# Side-chain swaps in a nanobody against CutA

The target is the divalent-cation tolerance protein CutA from Pseudomonadota: MRRVTTLLVLTNLPDQAAARSLAEQLVAARLAACVNILAPCRSVYRWQGEVETADEVPLLIKTSSERFAELAAAIRASHPYELPEVVALEIAAGLPEYLAWVTAETAPSA

The starting nanobody is: QVQLVESGGGSVQPGESLRLSCQASGRSFSDLTMAWYRQAPGKQRELVARIWKNGVTAYGDSAWGRFTISRDNTRNTVYLQMTSLNVEDTAVYYCNGGVYNIFTGKIDEEYWGRGTQVTVSS

Predicted complex (target, then binder):
């Protein structure tokens, strides 16, 4: 069975200017219906054997499953990191009209 | 150790253009992420533009649509092309260079120039 689902995609940017630039690009290209630019978070991670921290700006990206491959490619092409965090969660339920809007705004141009 | 030297500042009239340059020495320039910041009297220093070592650019709110950051790795130079200048753009402009973690964006090393004055007045 083939169906279009809606996705919540997470990526982190190193600062607000980079976050805004990417968010605007994705919406303008219709690869996302909406992008939330969140408040900064503190990331904790291991790097070269040491535990480090960094401040990052998370993006919550609403898109359709049809566009994920293009979305991920666009994020990677415009991201300052060499290996950016790009992870997707399937939206299990939502207001039907909202989910339909996400699908409509990200419909491929054909 | 990195030294950053700005040039190209000066006085211009509203609506005019100006190009700032910053030359880096003392480290491989291609390893640096470069940026321009500015500080007007009585205000906090703010990001104007950043160009990451991989060429990705980002702009602060005040610069969006009017300014362009670029870099020339063969000349170890970063540029800021400013157009449609207005009196609110009057500030000291600082060149910034950094070595960033390529997976998380944590800044590991940071360097500042002495600044160059830009004055926009009629």
């Amino acid at each position: 069975m083939r169906r279009v689902t809606t996705l919540l995609v997470l990526t982190n940017l190193p600062d607000q200017a980079a976050a805004r630039s990417l968010a605007e690009q994705l919406v303008a290209a219709r690869l996302a219906a909406c992008v939330n630019i969140l408040a900064p978070c503190r990331s904790v991670y291991r790097w070269q054997g040491e535990v480090e921290t960094a401040d990052e700006v998370p993006l919550l990206i609403k898109t359709s499953s049809e566009r994920f491959a293009e979305l991920a490619a666009a994020i990677r092409a415009s991201h300052p990191y060499e290996l950016p965090e790009v992870v997707a969660l399937e939206i299990a339920a939502g207001l039907p009209e909202y989910l339909a809007w996400v699908t409509a705004e990200t419909a491929p141009s054909a | 150790q990195v030294q950053l030297v700005e040039s190209g500042g000066g006085s211009v009239q509203p609506g005019e253009s100006l190009r700032l340059s910053c030359q880096a020495s003392g480290r491989s320039f291609s390893d640096l992420t470069m940026a321009w910041y500015r500080q007007a009297p009585g205000k906090q220093r703010e990001l104007v533009a950043r160009i990451w070592k991989n060429g990705v650019t980002a702009y602060g709110d005040s610069a969006w649509g009017r300014f362009t950051i670029s870099r020339d790795n063969t000349r170890n130079t970063v540029y800021l092309q400013m157009t449609s200048l207005n009196v609110e753009d009057t500030a000291v402009y600082y060149c910034n260079g950094g070595v960033y973690n390529i997976f998380t964006g944590k800044i590991d090393e940071e360097y500042w120039g002495r600044g160059t004055q830009v004055t926009v007045s009629s």

The binder's CDR2 lies against the target's Pro14 to Ala18 and Ser78 to Pro80, while CDR3 reaches the target's Tyr45, Trp47 and Tyr81 to Leu83. Numbering is sequential along each chain, not an antibody scheme. Every structure and effect on binding here is a computed estimate, plausible but unmeasured. Each design modifies the best so far, the incumbent.

## Glycine in place of Ile102

The binder's Ile102 packs against the target's Glu82, and their backbones share a hydrogen bond. With glycine, predicted affinity rises, and this design becomes the incumbent. The backbone bond survives, so the side chain seems dispensable, and glycine may let the loop settle more comfortably.

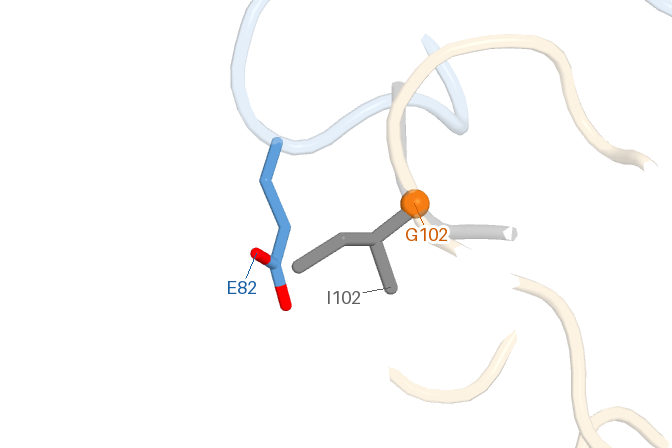
Glycine in place of Ile102 beside Glu82, with the old side chain gray, the new residue orange and the target blue. In every panel, a dashed line is a polar contact in that particular model; only those that persist from model to model count as bonds in the text.

## Isoleucine in place of Gly105

The binder's Gly105 grazes the target's Pro14 and Tyr81. If it becomes isoleucine, engagement will likely be impaired. Isoleucine packs against both, but the binder loses Lys53's salt bridge to Glu82 and Thr104's backbone bond to Tyr81. The added bulk probably displaces the loop.

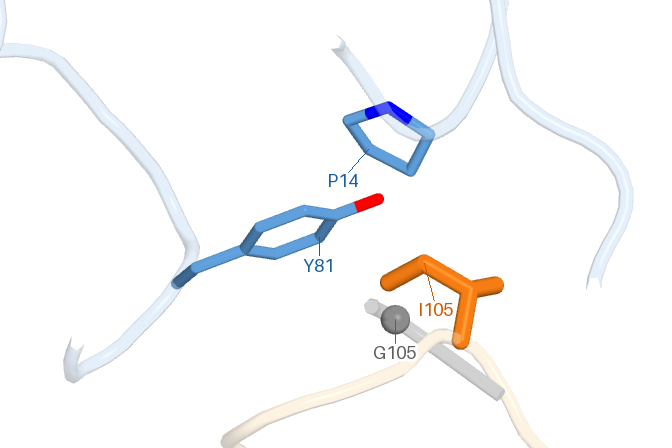
Isoleucine in place of Gly105, with the target's Pro14 and Tyr81.

## Glutamate in place of Ala58, asparagine in place of Thr104

The binder's Ala58 rests on the target's Ala17 and Ala18, while Thr104 packs against Tyr45 and hydrogen-bonds to it and to Tyr81. In this variant, predicted recognition is far poorer. No reliable binding geometry emerges. Glutamate may crowd the alanine patch, or asparagine may miss threonine's packing.

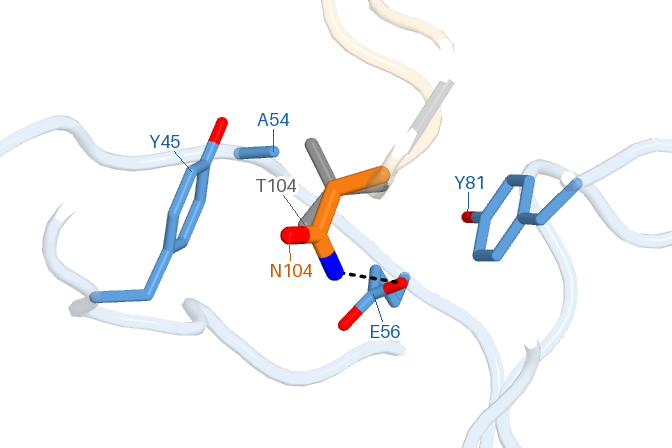
Asparagine in place of Thr104, with the target's Tyr45, Ala54, Glu56 and Tyr81.

## Methionine in place of Phe103, tryptophan in place of Gly105

The binder's Phe103 leans on the target's Trp47, and Gly105 brushes Pro14 and Tyr81. Swap in this pair and the binder is predicted to end up weaker. Methionine keeps Trp47 and tryptophan packs against Tyr81, but Thr104 again loses its backbone bond, suggesting that bulk at 105 disturbs the loop.

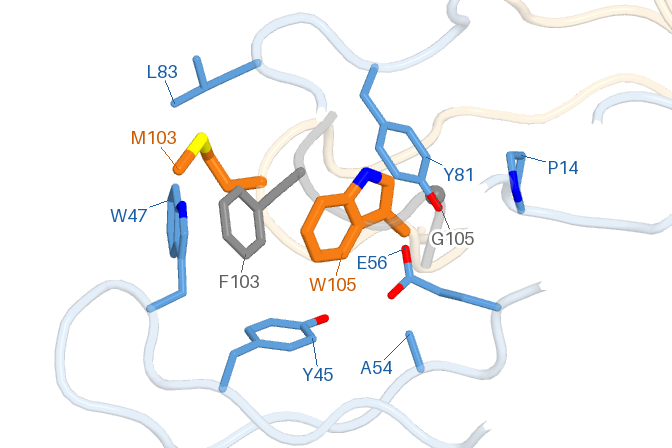
Methionine in place of Phe103 and tryptophan in place of Gly105, near the target's Pro14, Trp47 and Tyr81.

## Isoleucine in place of Tyr59, arginines in place of Phe103 and Lys106

The binder's Tyr59 skims the target's Ala17, Phe103 meets Trp47, and Lys106 lies loosely near Glu52 and its neighbors. Predicted affinity roughly matches that of the incumbent, which stays.

Ile59's backbone bonds to the target's Ser21, Arg103 packs against Tyr45 and Trp47 and pairs with Glu56, and Arg106 pairs with Glu52. The binder's Lys53 loses its salt bridge, however, and exposed ion pairs may yield little after shedding water.

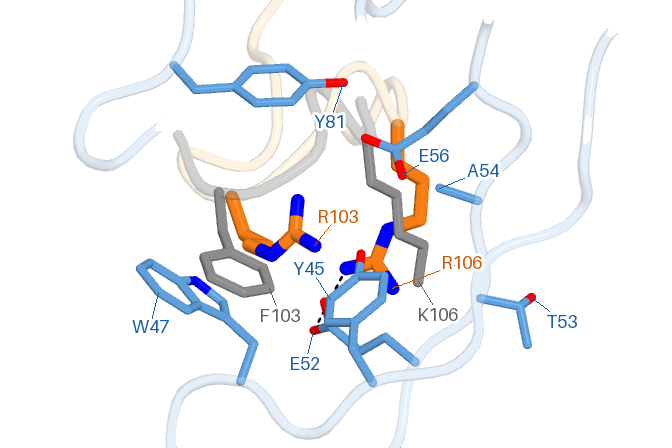
Arginines in place of Phe103 and Lys106, with the target's Tyr45, Trp47, Glu52 and Glu56.

## Leucine in place of Val56, isoleucine in place of Gly105

The binder's Val56 nestles against the target's Ser78, His79 and Pro80, while Gly105 has only glancing contacts. With both swaps, engagement will likely be severely impaired. The model cannot place the binder confidently. Ile105 alone costs less, so leucine may be too long for valine's niche.

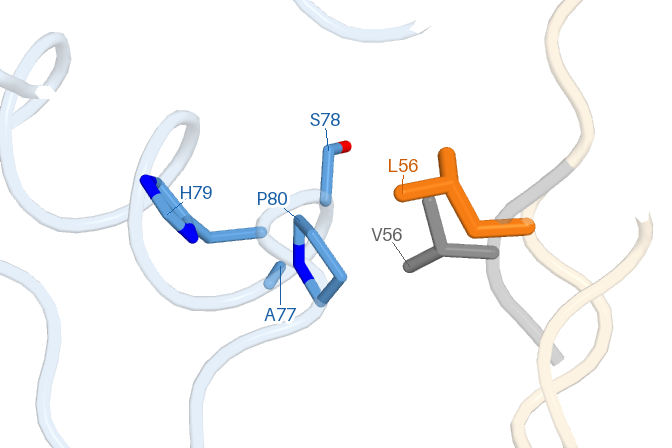
Leucine in place of Val56, with the target's Ala77 to Pro80.

## Tryptophan in place of Tyr59, leucine in place of Phe103

The binder's Tyr59 hardly reaches the target's Ala17, and Phe103 sits on Trp47. Modelled recognition is poorer than in the incumbent. Tryptophan only brushes the nearby helix, while leucine packs against the target's Tyr45, Trp47 and Leu83. These contacts do not explain the decline.

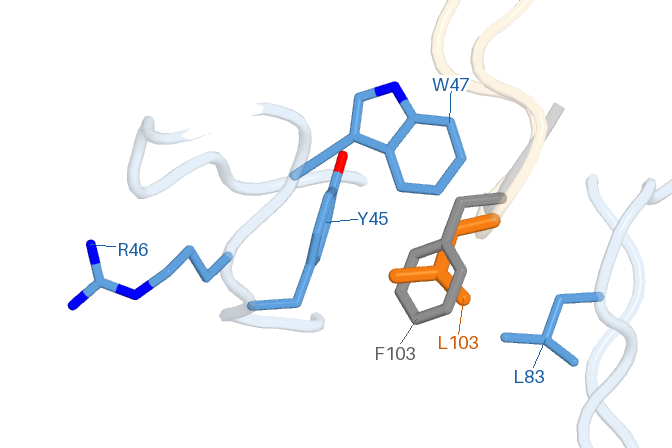
Leucine in place of Phe103, with the target's Tyr45, Trp47 and Leu83.

## Glycine in place of Trp52

The binder's Trp52 covers the target's Pro14, Ala18 and Pro80. Swap in glycine and we expect a much weaker binder. No convincing complex forms in the model. Aromatic rings pack well against proline, and removing this one probably leaves a hole in the interface.

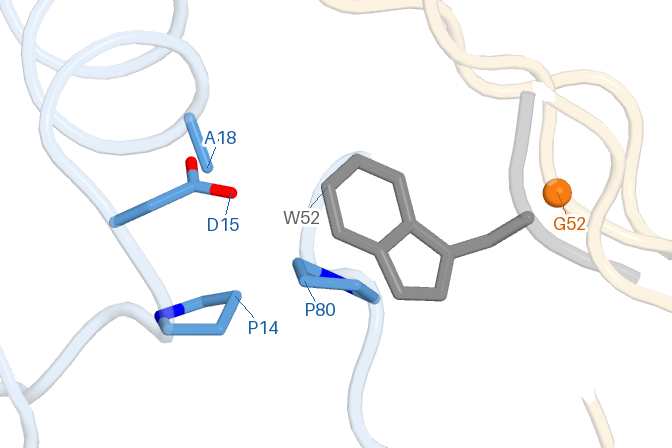
Glycine in place of Trp52, with the target's Pro14, Asp15, Ala18 and Pro80.

## Threonine in place of Asn54

The binder's Asn54 hydrogen-bonds to the backbone of the target's His79. With threonine, computed affinity falls. The bond disappears, leaving a faint touch on Pro80, presumably because the hydroxyl cannot reach as far as the amide.

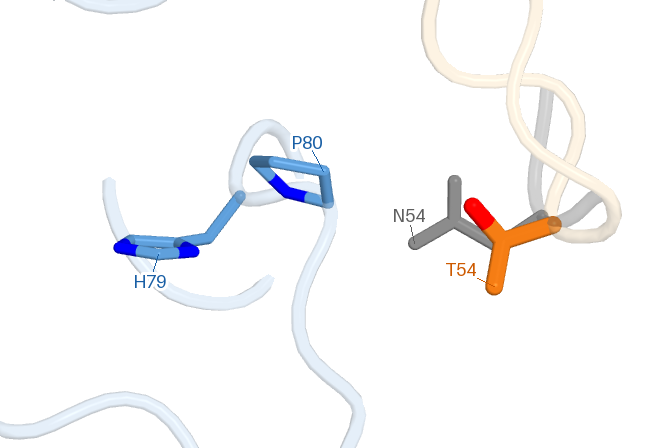
Threonine in place of Asn54, with the target's His79 and Pro80.

## Histidine in place of Lys53, tyrosine in place of Gly102, valine in place of Phe103

The binder's Lys53 forms a salt bridge with the target's Glu82, Gly102 bonds to that residue's backbone, and Phe103 contacts Trp47. If the binder takes on all three swaps, engagement will likely suffer. The bridge becomes a hydrogen bond, the other partnerships persist, and Thr104 trades its Tyr81 bond for packing on Trp47. No single swap can be blamed.

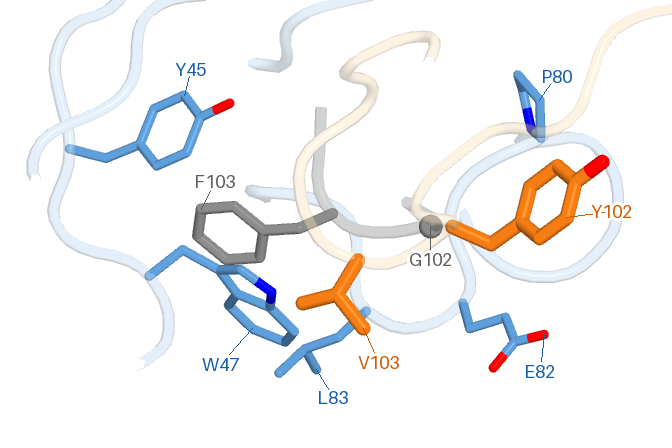
Tyrosine in place of Gly102 and valine in place of Phe103, near the target's Trp47 and Glu82.

## Isoleucine in place of Tyr59, glycine in place of Asn101, arginine in place of Phe103

The binder's Tyr59 grazes the target's Ala17, Asn101 brushes Tyr45, Trp47 and Glu52, and Phe103 rests on Trp47. Predicted recognition improves, making this the incumbent.

Ile59's backbone bonds to the target's Ser21. Arg103 packs against Tyr45 and Trp47, bonds through its backbone to Glu52, and reaches the backbone of Leu83. The binder's Thr104 packs more widely, although its Tyr81 bond goes, as do the links from Lys53 and Gly102 to Glu82. Ile59 and Arg103 also appeared in the tied design, so Gly101, with no lasting contact itself, may help the loop reseat.

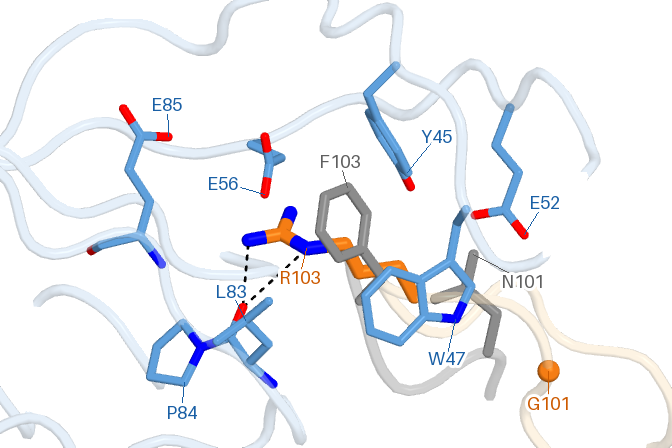
Glycine in place of Asn101 and arginine in place of Phe103, near the target's Tyr45, Trp47, Glu52 and Leu83.

## Tyrosines in place of Arg50 and Asn54, phenylalanine in place of Arg103

The binder's Arg50 pairs with the target's Asp15, Asn54 bonds to His79, and Arg103 spans the Tyr45–Trp47 patch. Swap in these aromatics and the binder is expected to end up far weaker. Its placement becomes uncertain, plausibly because several polar anchors vanish together.

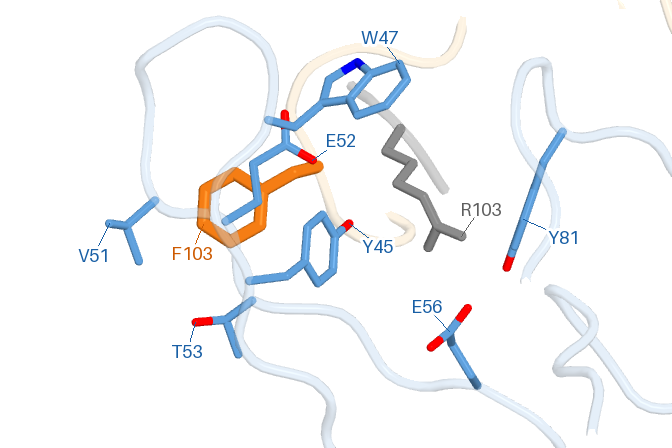
Phenylalanine in place of Arg103, overlaid on the incumbent's pose near the target's Tyr45, Trp47 and Glu52.

## Valine in place of Thr33, arginine in place of Lys106

Neither of these binder residues keeps steady contact with the target. Predicted affinity increases, and both swaps pass into the new incumbent. Val33 stays clear of the target, Arg106 just reaches its Glu52, and the binder's Trp52 slips off Ala18. The contacts offer no clear explanation.

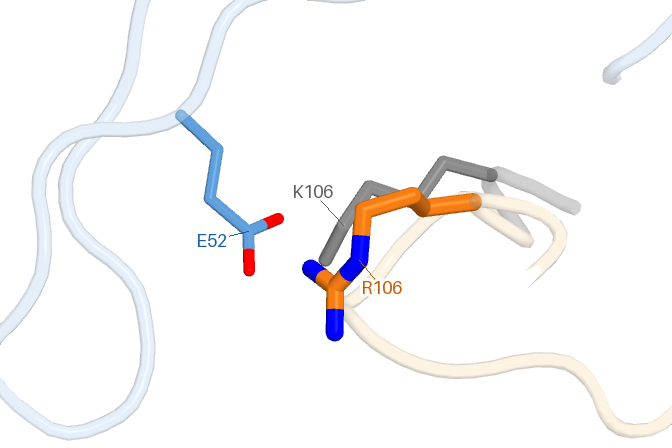
Arginine in place of Lys106, with the target's Glu52.

## Leucine in place of Val56, glutamate in place of Gly102

The binder's Val56 fits against the target's Ser78 to Pro80, and Gly102 now skims Trp47 and Glu52. With these swaps, engagement will likely be badly impaired. As in the earlier Leu56 design, no dependable pose appears, though glutamate near the target's acidic Glu52 could also be responsible.

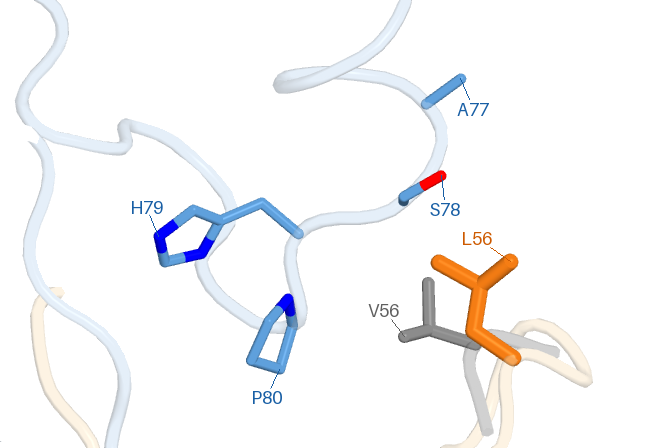
Leucine in place of Val56, beside the target's Ser78, His79 and Pro80.

## Tyrosine in place of Ile59, glycine in place of Arg103

The binder's Ile59 bonds to the target's Ser21, while Arg103 engages Tyr45, Trp47, Glu52 and Leu83. Modelled recognition is much poorer than in the incumbent. Tyrosine loses the Ser21 bond, and glycine keeps only the backbone bond to Glu52. Uncovering the aromatic patch is probably costly, though neither swap is isolated.

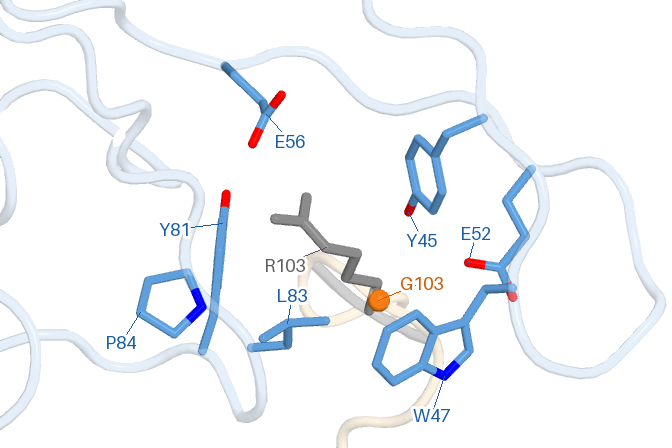
Glycine in place of Arg103, with the target's Tyr45, Trp47, Glu52 and Leu83.

## Alanine in place of Gly102, tyrosine in place of Arg103, aspartate in place of Thr104

The binder's Gly102 and Arg103 sit by the target's Trp47 and Glu52, and Thr104 contacts Tyr45, Ala54, Glu56 and Tyr81. Swap in all three and the predicted binder is far weaker. Alanine and tyrosine turn toward the target's Glu82, while aspartate retains only Tyr45. Losing a positive charge and adding a negative one probably suits this acidic surface poorly.

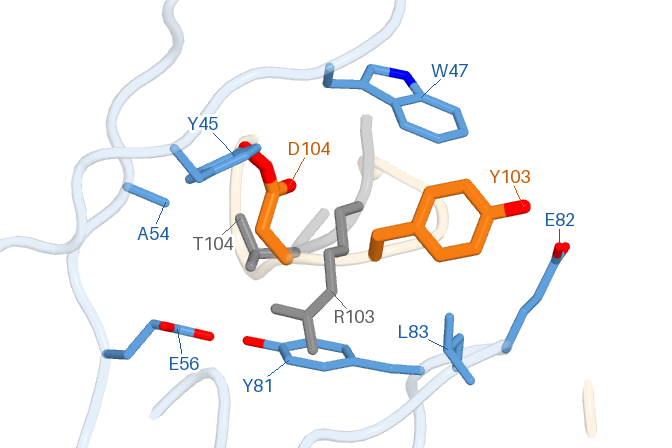
Tyrosine in place of Arg103 and aspartate in place of Thr104, near the target's Tyr45, Trp47, Glu56 and Glu82.

## What this target wants

The best design carries Val33, Ile59, Gly101, Gly102, Arg103 and Arg106. It is modelled with a confident interface and predicted to bind far better than the start: QVQLVESGGGSVQPGESLRLSCQASGRSFSDLVMAWYRQAPGKQRELVARIWKNGVTAIGDSAWGRFTISRDNTRNTVYLQMTSLNVEDTAVYYCNGGVYGGRTGRIDEEYWGRGTQVTVSS

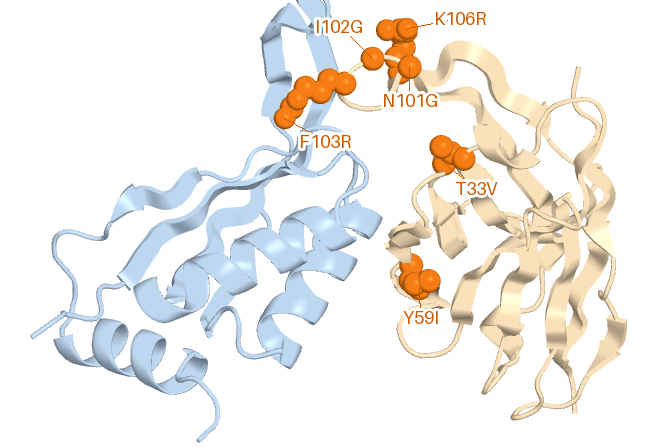
The final complex, with the target pale blue, the binder pale orange and the changed side chains as orange spheres.

In the binder's CDR2, the predictions favor a large aromatic at 52 against the target's Pro80 and asparagine at 54 for His79's backbone. They also favor compact nonpolar residues at 56 and 58, though those positions never change alone. The binder's Arg50 and Asp61 pair with the target's Asp15 and Arg20, while Ile59 and Trp64 engage the helix bearing Ser21 and Glu24.

In CDR3, the predictions favor glycines at 101 and 102, followed by arginine and threonine over the target's Tyr45 and Trp47. Arginine appears to suit this glutamate-rimmed aromatic patch, but it comes out ahead only in combination with other swaps. They argue against bulk at 105 and, less certainly, against leucine at 56 or acidic side chains at 58, 102 and 104.